User: How does this 84-residue minibinder sit on its target, a ThiS family protein from Eubacteriales?

Target: MIKVTVKTILGMDKYLGNKLSQEIELKENSTVKELISIMANIYGESIISLLLTEDNTPKRGIAMFLNGRNIFARDGLKTILKDRDEFLIFPPVGGG

Starting design: SEEEARKLREKVKKIAKVLKKEFKKELEEYGKEESRLNVEFAEMILKMLEEDDLSYEELKQLEDVLEMIGEANFKNFYELVKNQ

The two are predicted to dock like this:
């Protein structure tokens, strides 16, 4: 099992259990897509449609970083997670 | 306080401007897709800072995240921000 920290800001926490930061346990070699699926099982399947298009690309205004690096210029949702990784979700515009 | 929020907004704008500048240099030099996406991200942040009424807490959240992104992408990020 690995532990990944999921962080968000600017009101996105309302959809993630009112937590700006939380640890999620995953099997070794889990992908970002599997992490999102686990969060959707915990907080509701609407998480998937909030973050992703039907083609598994980020919705407009959504950005995702792994350890400060944008995942959608690399492996995107297929990115393999490692123990103690930090996964950051930026919500669509409009913090207020 | 209002003065603390104003000072923090200016600091966060400075950090975002440095990020945009450095990602633009990277894009111009190497042409990488990641650099292009990160320029667009920095531009979105700057637009939000100009158009939205962000609270002190929201500005602190942005500050922390932008510093993390900068440090992950640029070895001398702290010095780049300091010299602006």
């Amino acid at each position: 099992m690995i532990k990944v920290t999921v962080k968000t800001i600017l009101g996105m926490d309302k959809y993630l259990g009112n937590k700006l930061s939380q640890e999620i346990e995953l099997k070794e070699n889990s992908t970002v897509k599997e992490l999102i699926s686990i969060m959707a099982n915990i907080y509701g399947e609407s998480i998937i449609s909030l973050l992703l298009t039907e083609d598994n690309t980020p919705k407009r205004g959504i950005a995702m970083f792994l350890n400060g690096r944008n995942i959608f210029a690399r492996d995107g949702l297929k990115t393999i997670l490692k123990d103690r990784d930090e996964f950051l979700i930026f919500p669509p515009v409009g913090g207020g | 306080s209002e003065e603390e929020a104003r000072k923090l907004r200016e600091k966060v704008k400075k950090i975002a401007k440095v990020l945009k500048k450095e990602f633009k240099k990277e894009l111009e030099e190497y042409g990488k897709e990641e650099s292009r996406l990160n320029v667009e991200f920095a531009e979105m942040i700057l637009k939000m800072l100009e158009e939205d009424d962000l609270s002190y807490e929201e500005l602190k959240q942005l500050e922390d995240v932008l510093e993390m992104i900068g440090e992950a992408n640029f070895k001398n990020f702290y010095e780049l921000v300091k010299n602006q």

Reply: Binder helices 2 and 3 cover a hydrophobic patch of strands and loops. Their F41, I45, L62, V65 and I69 meet the surface around target F65, L88 and F90, while binder N38 and N73 hydrogen-bond to the target's G68–N70 loop. All structures and binding effects here are computed, not measured.

User: What does the first step, E34→L, L62→N and M68→F, do?

Reply: The original residues touch target A73, F90 and L88, respectively. The variant ranks far worse and cannot be placed reliably. Polar asparagine may suit the hydrophobic patch poorly.

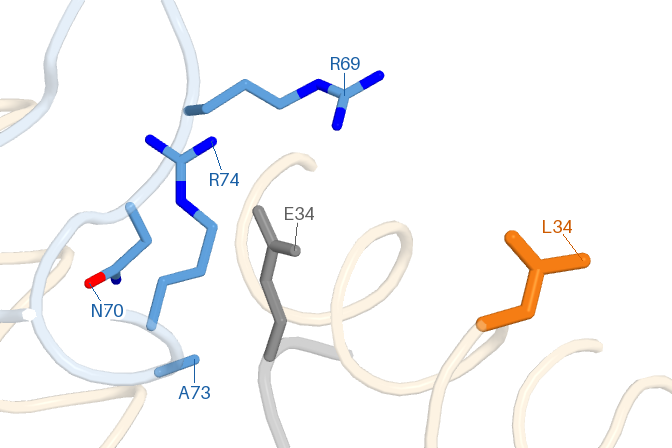
E34→L overlaid on the earlier pose near target R69, A73 and R74, with the old side chain gray, the new orange and the target blue. Only one of the repeated predictions is pictured each time, with dashes for its possible hydrogen bonds; some don't hold up in repeat predictions, and the text doesn't count them.

User: And M44→I with L62→F?

Reply: M44 rests on target V93, and L62 on target F90. Predicted affinity falls sharply. Both contacts survive and F62 also reaches target L10, so the contacts don't explain the drop.

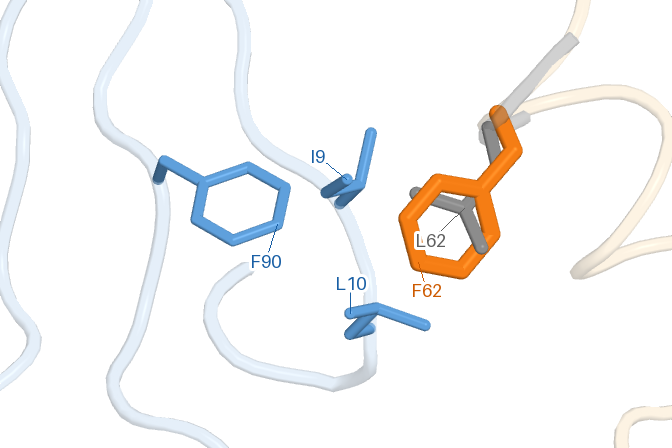
L62→F beside target I9, L10 and F90.

User: What about L37→S, M68→L and A72→H?

Reply: L37 covers target F72 and A73, M68 meets target L88, and A72 meets target G68 and R69. This is a much poorer predicted binder. H72 adds a hydrogen bond to target N67's backbone, but S37 and L68 only graze the surface, suggesting that lost packing outweighs it.

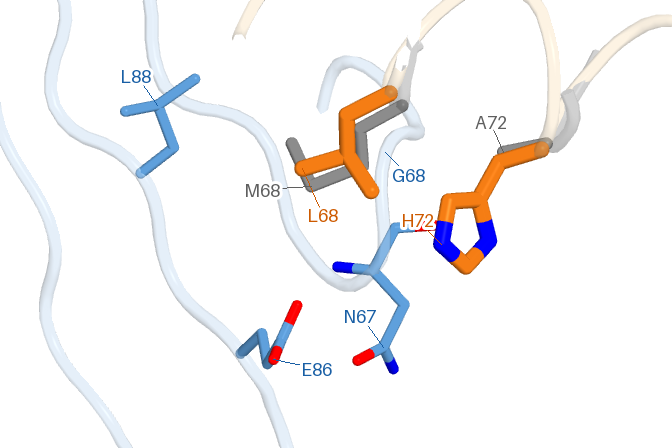
A72→H and M68→L near target N67, G68, E86 and L88.

User: E34→N and L62→K?

Reply: E34 lies against target A73, and L62 against target F90. The pair is predicted to be strongly deleterious. No dependable pose emerges, perhaps because lysine's charge would be buried.

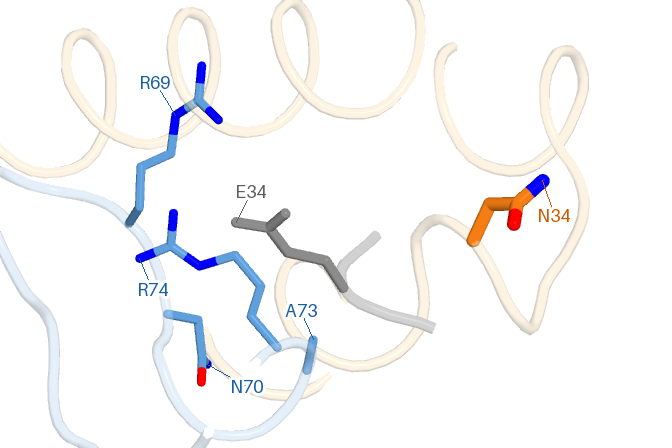
E34→N overlaid on the earlier pose near target R69, A73 and R74.

User: How about F41→W and D52→N?

Reply: F41 sits on target A63, F65 and F90, while loop residue D52 brushes target G94. The variant ranks better and becomes the best design so far. W41 contacts target F65 and F90, and N52 has no lasting partner. The broader ring may cover those aromatics better, though neither mutation is tested alone.

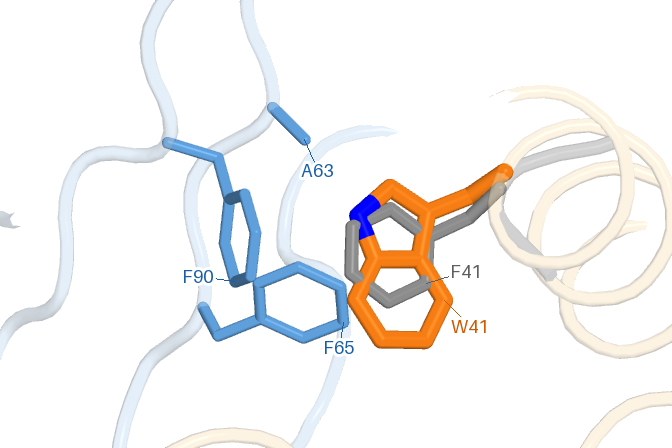
F41→W against target A63, F65 and F90.

User: From there, E58→S, Q61→K and M68→L?

Reply: E58 touches target L10, and M68 target L88. Q61 contacts target I9 and L20 and hydrogen-bonds to target L10's backbone. The set is predicted to be neutral and is not kept. K61 retains only target I9, and S58 and L68 largely disengage. New packing along binder helix 2 may compensate.

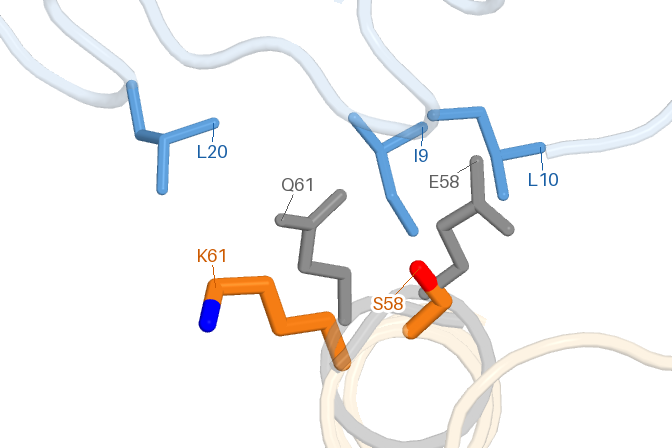
Q61→K and E58→S near target I9, L10 and L20.

User: Q61→I together with L62→Y?

Reply: Q61 holds that backbone bond, and L62 meets target F90. Predicted affinity falls steeply. The bond disappears, Y62 shifts to target I9 and L10, and binder V65 and E58 lose those partners, as though the ring crowds them out.

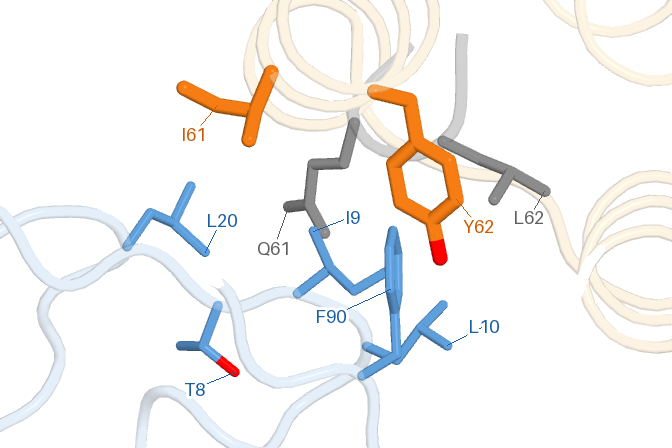
Q61→I and L62→Y among target I9, L10, L20 and F90.

User: What happens with L37→V and W41→L?

Reply: L37 now touches target A73, and W41 spans target F65 and F90. This step is expected to reduce affinity greatly. V37 keeps its contact, but L41 loses target F90, probably being too small to bridge both rings.

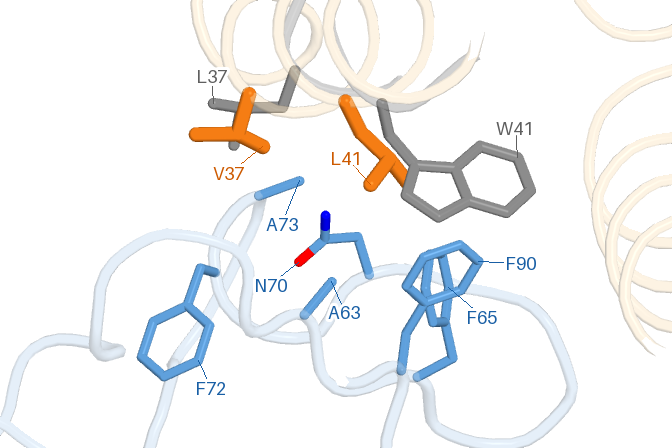
W41→L and L37→V near target F65, A73 and F90.

User: E33→Q, E34→K and L66→R?

Reply: E33 skims target A73, E34 touches it and now forms salt bridges with target R69 and R74, and L66 has no stable partner. The result ranks far worse, with no trustworthy pose. Lysine facing two arginines could be repelled.

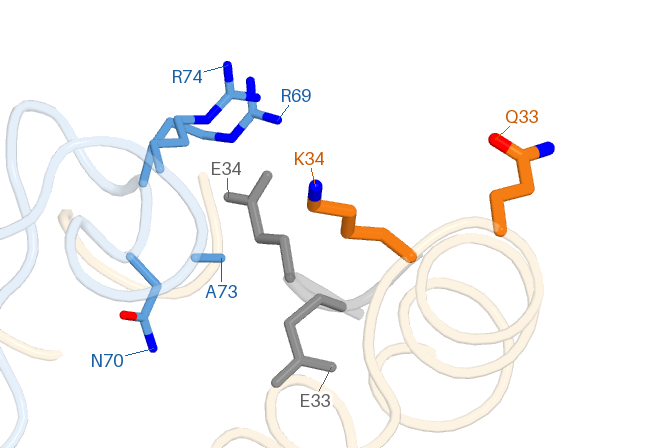
E34→K and E33→Q overlaid on the earlier pose near target R69, A73 and R74.

User: And L37→P with Q61→E?

Reply: L37 contacts target A73, and Q61 target I9, L10 and L20. Predicted affinity rises, making this the best design so far. P37 moves onto target F72, while E61 keeps target I9 and the backbone bond. Binder W41, M44 and M68 gain target A63, G61 and G68, respectively, though E34 loses its packing on target A73. Proline often bends helices and may reseat this one.

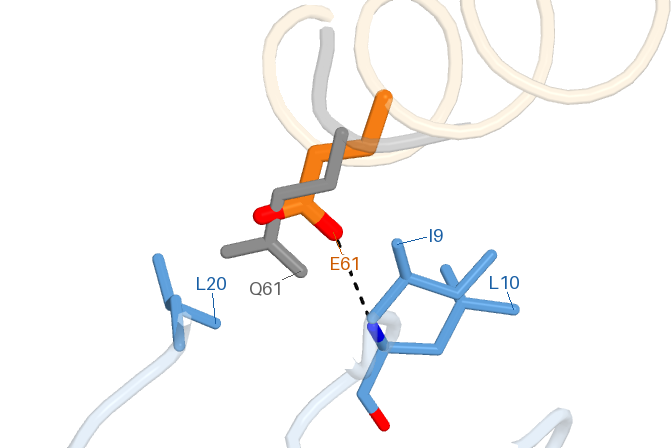
Q61→E beside target I9, L10 and L20.

User: Next, P37→I, N38→R and I69→Y?

Reply: P37 rests on target F72, N38 hydrogen-bonds to target N70, and I69 meets target F65 and G68. This is a far poorer predicted binder, and its placement is uncertain. The larger side chains may not fit.

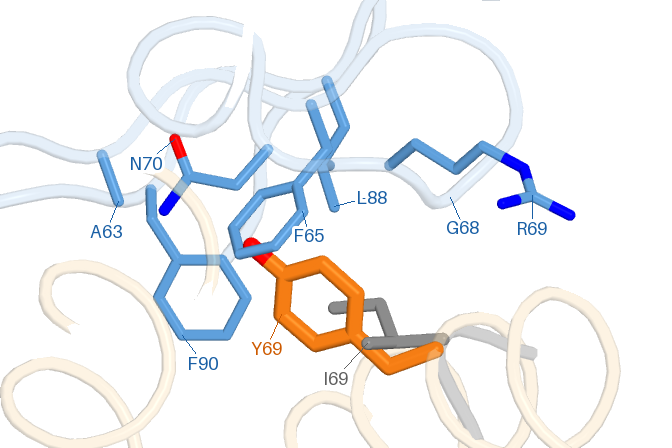
I69→Y overlaid on the earlier pose near target F65, G68 and N70.

User: W41→V, V65→Y and I69→W?

Reply: Together these central residues cover target I9, A63, F65, G68, L88 and F90. The combination is predicted to be highly deleterious, leaving no convincing pose. Moving bulk from helix 2 to helix 3 plausibly creates both a gap and clashes.

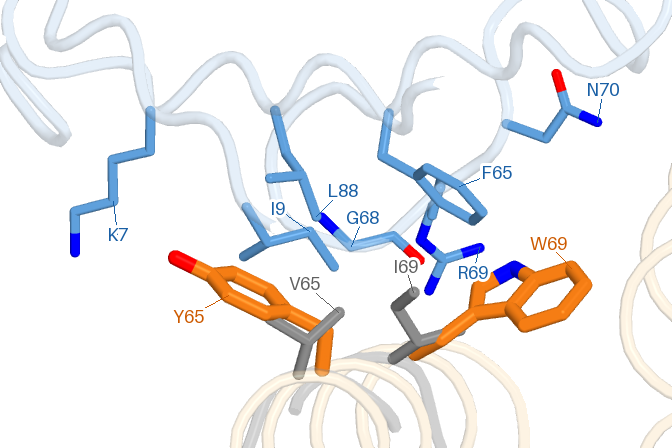
V65→Y and I69→W near target I9, F65, G68 and L88.

User: What of E34→N, W41→M and E58→L?

Reply: E34 grazes target A73, W41 covers target A63, F65 and F90, and E58 meets target L10. The variant ranks much worse. N34 hydrogen-bonds to target A73's backbone and L58 keeps its partner, but M41 holds only target F65, again suggesting that an aromatic ring matters.

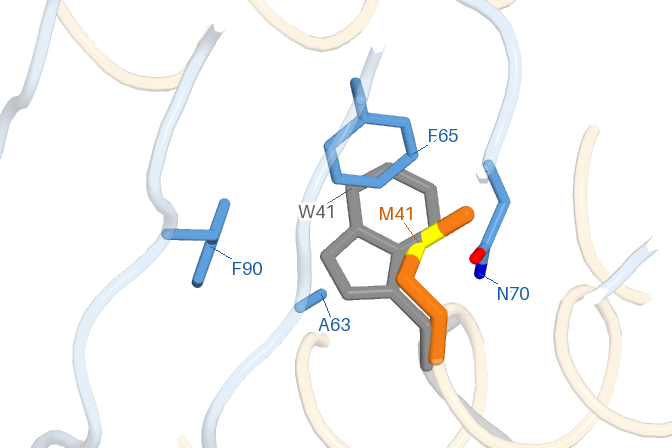
W41→M against target A63, F65 and F90.

User: E61→M and V65→L?

Reply: E61 engages target I9 and L10, while V65 nestles among target I9, L88 and F90. Predicted affinity falls. L65 keeps those partners and M61 gains target L20, but the backbone bond goes and binder M68 leaves target G68. Since K61 lost that bond in a neutral step, leucine's extra bulk may contribute.

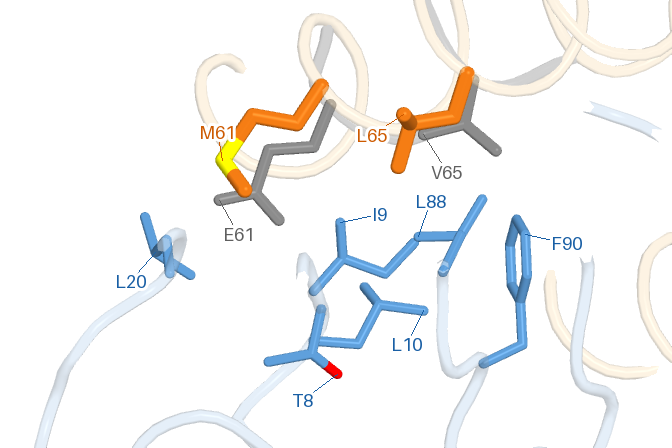
V65→L and E61→M near target I9, L20, L88 and F90.

User: How do E34→L and N73→L fare?

Reply: E34 hardly reaches target A73, whereas N73 hydrogen-bonds to target G68's backbone. They are expected to reduce affinity sharply, and no reliable pose results. Leucine's side chain cannot make that bond, a possible cause.

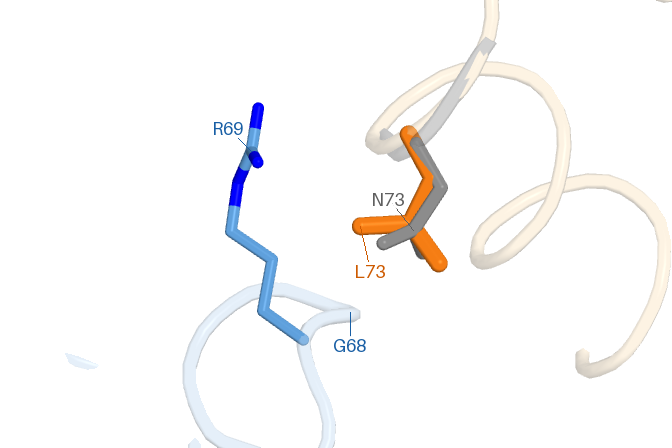
N73→L overlaid on the earlier pose beside target G68 and R69.

User: E61→N with L62→P?

Reply: E61 contacts target I9 and L10, and L62 target F90. This step ranks far worse, with the binding mode unresolved. Proline may distort helix 3 where it meets the patch.

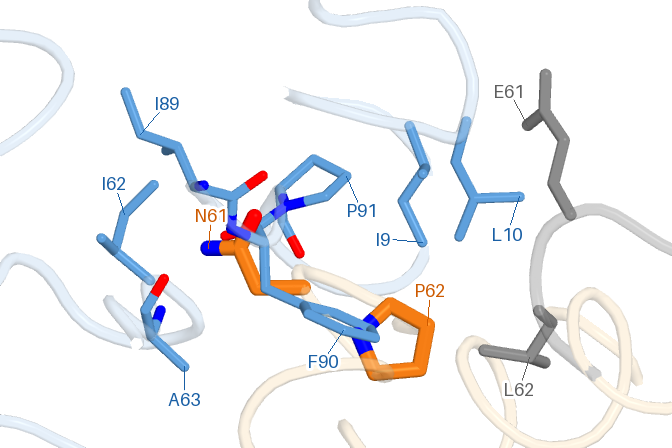
E61→N and L62→P overlaid on the earlier pose near target I9, L10 and F90.

User: I45→V, E58→Q and L62→I?

Reply: I45 and L62 share target F90, and E58 touches target L10. This is a better predicted binder and becomes the best design so far. V45 and Q58 keep their partners, I62 switches to target L10, and binder L54 gains target V93. These modest changes may let the surfaces settle together, though none can be credited alone.

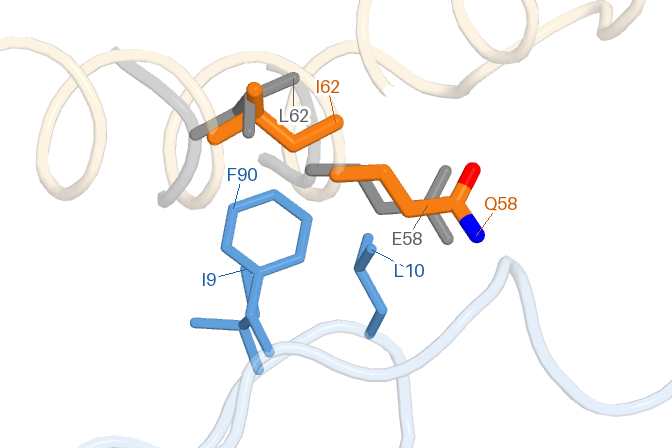
L62→I and E58→Q beside target I9, L10 and F90.

User: Then L54→Y and N73→L?

Reply: Loop residue L54 leans on target V93, and N73 bonds to target G68's backbone. Predicted affinity falls a long way. Y54 disengages, L73 touches target G68 and R69 without the bond, and binder M68, I69 and A72 all lose target G68. Asparagine probably anchors this end of the helix.

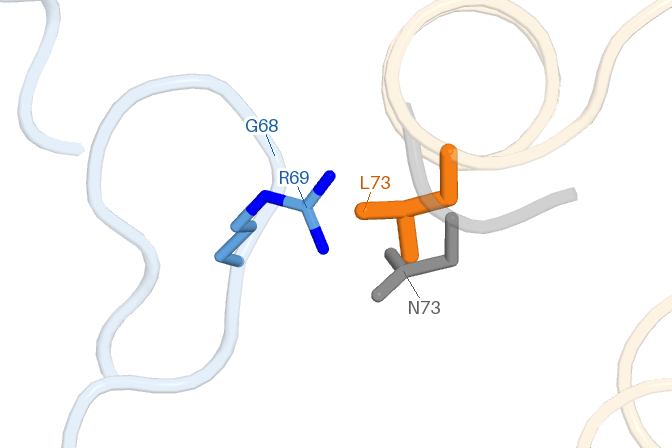
N73→L beside target G68 and R69.

User: And K24→E with E61→Q?

Reply: K24, on helix 1, makes no persistent contact, while E61 meets target I9 and L10's backbone. Predicted affinity is essentially unchanged, and the pair is not kept. Contacts stay the same, suggesting that position 61 needs no charge.

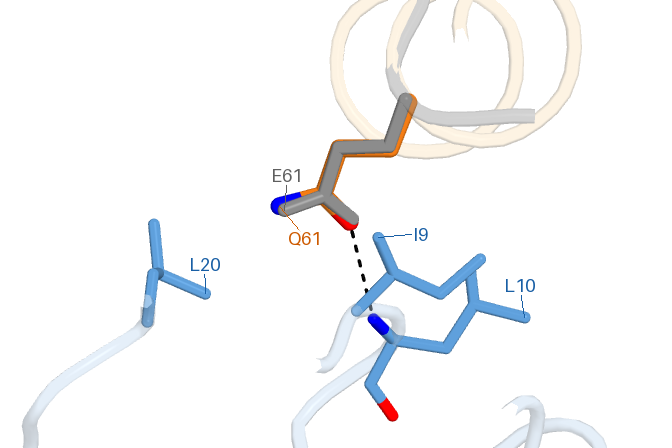
E61→Q near target I9, L10 and L20.

User: Which design is best overall?

Reply: The one carrying L37→P, F41→W, I45→V, D52→N, E58→Q, Q61→E and L62→I, which ranks far better than the start.

Final design: SEEEARKLREKVKKIAKVLKKEFKKELEEYGKEESRPNVEWAEMVLKMLEENDLSYEQLKEIEDVLEMIGEANFKNFYELVKNQ

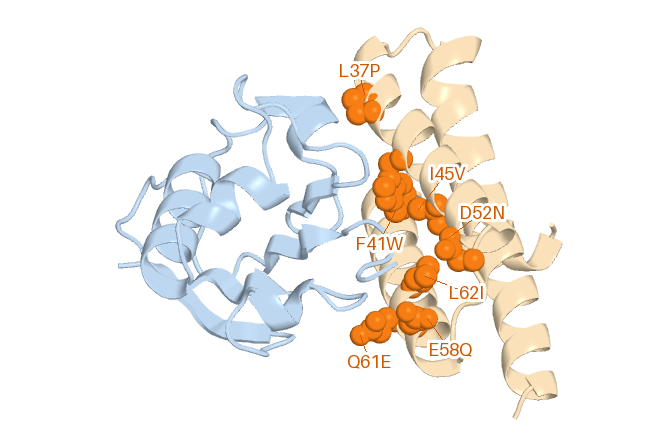
The final complex, with the target pale blue, the binder pale orange and mutated side chains as orange spheres.

User: So what does this target want from a binder?

Reply: The predictions favor a closely fitted hydrophobic center with polar anchors, though the mutations come in groups, so individual roles are inferred. Binder position 41 suits a large aromatic over target A63, F65 and F90. Around it, compact aliphatic residues do best: V45, I62, V65 and I69 cover target I9, L10, F65, L88 and F90, with binder M48 and L54 extending to target V93 and P37 resting on target F72.

At the edges, the favored designs keep N38 bonded to target N70, N73 to target G68's backbone, and glutamate or glutamine at 61 to target L10's backbone. On the binder, the predictions argue against shrinking 41, enlarging 65 or 69, replacing N73 with leucine, or putting aromatic, polar, charged or proline residues at 62.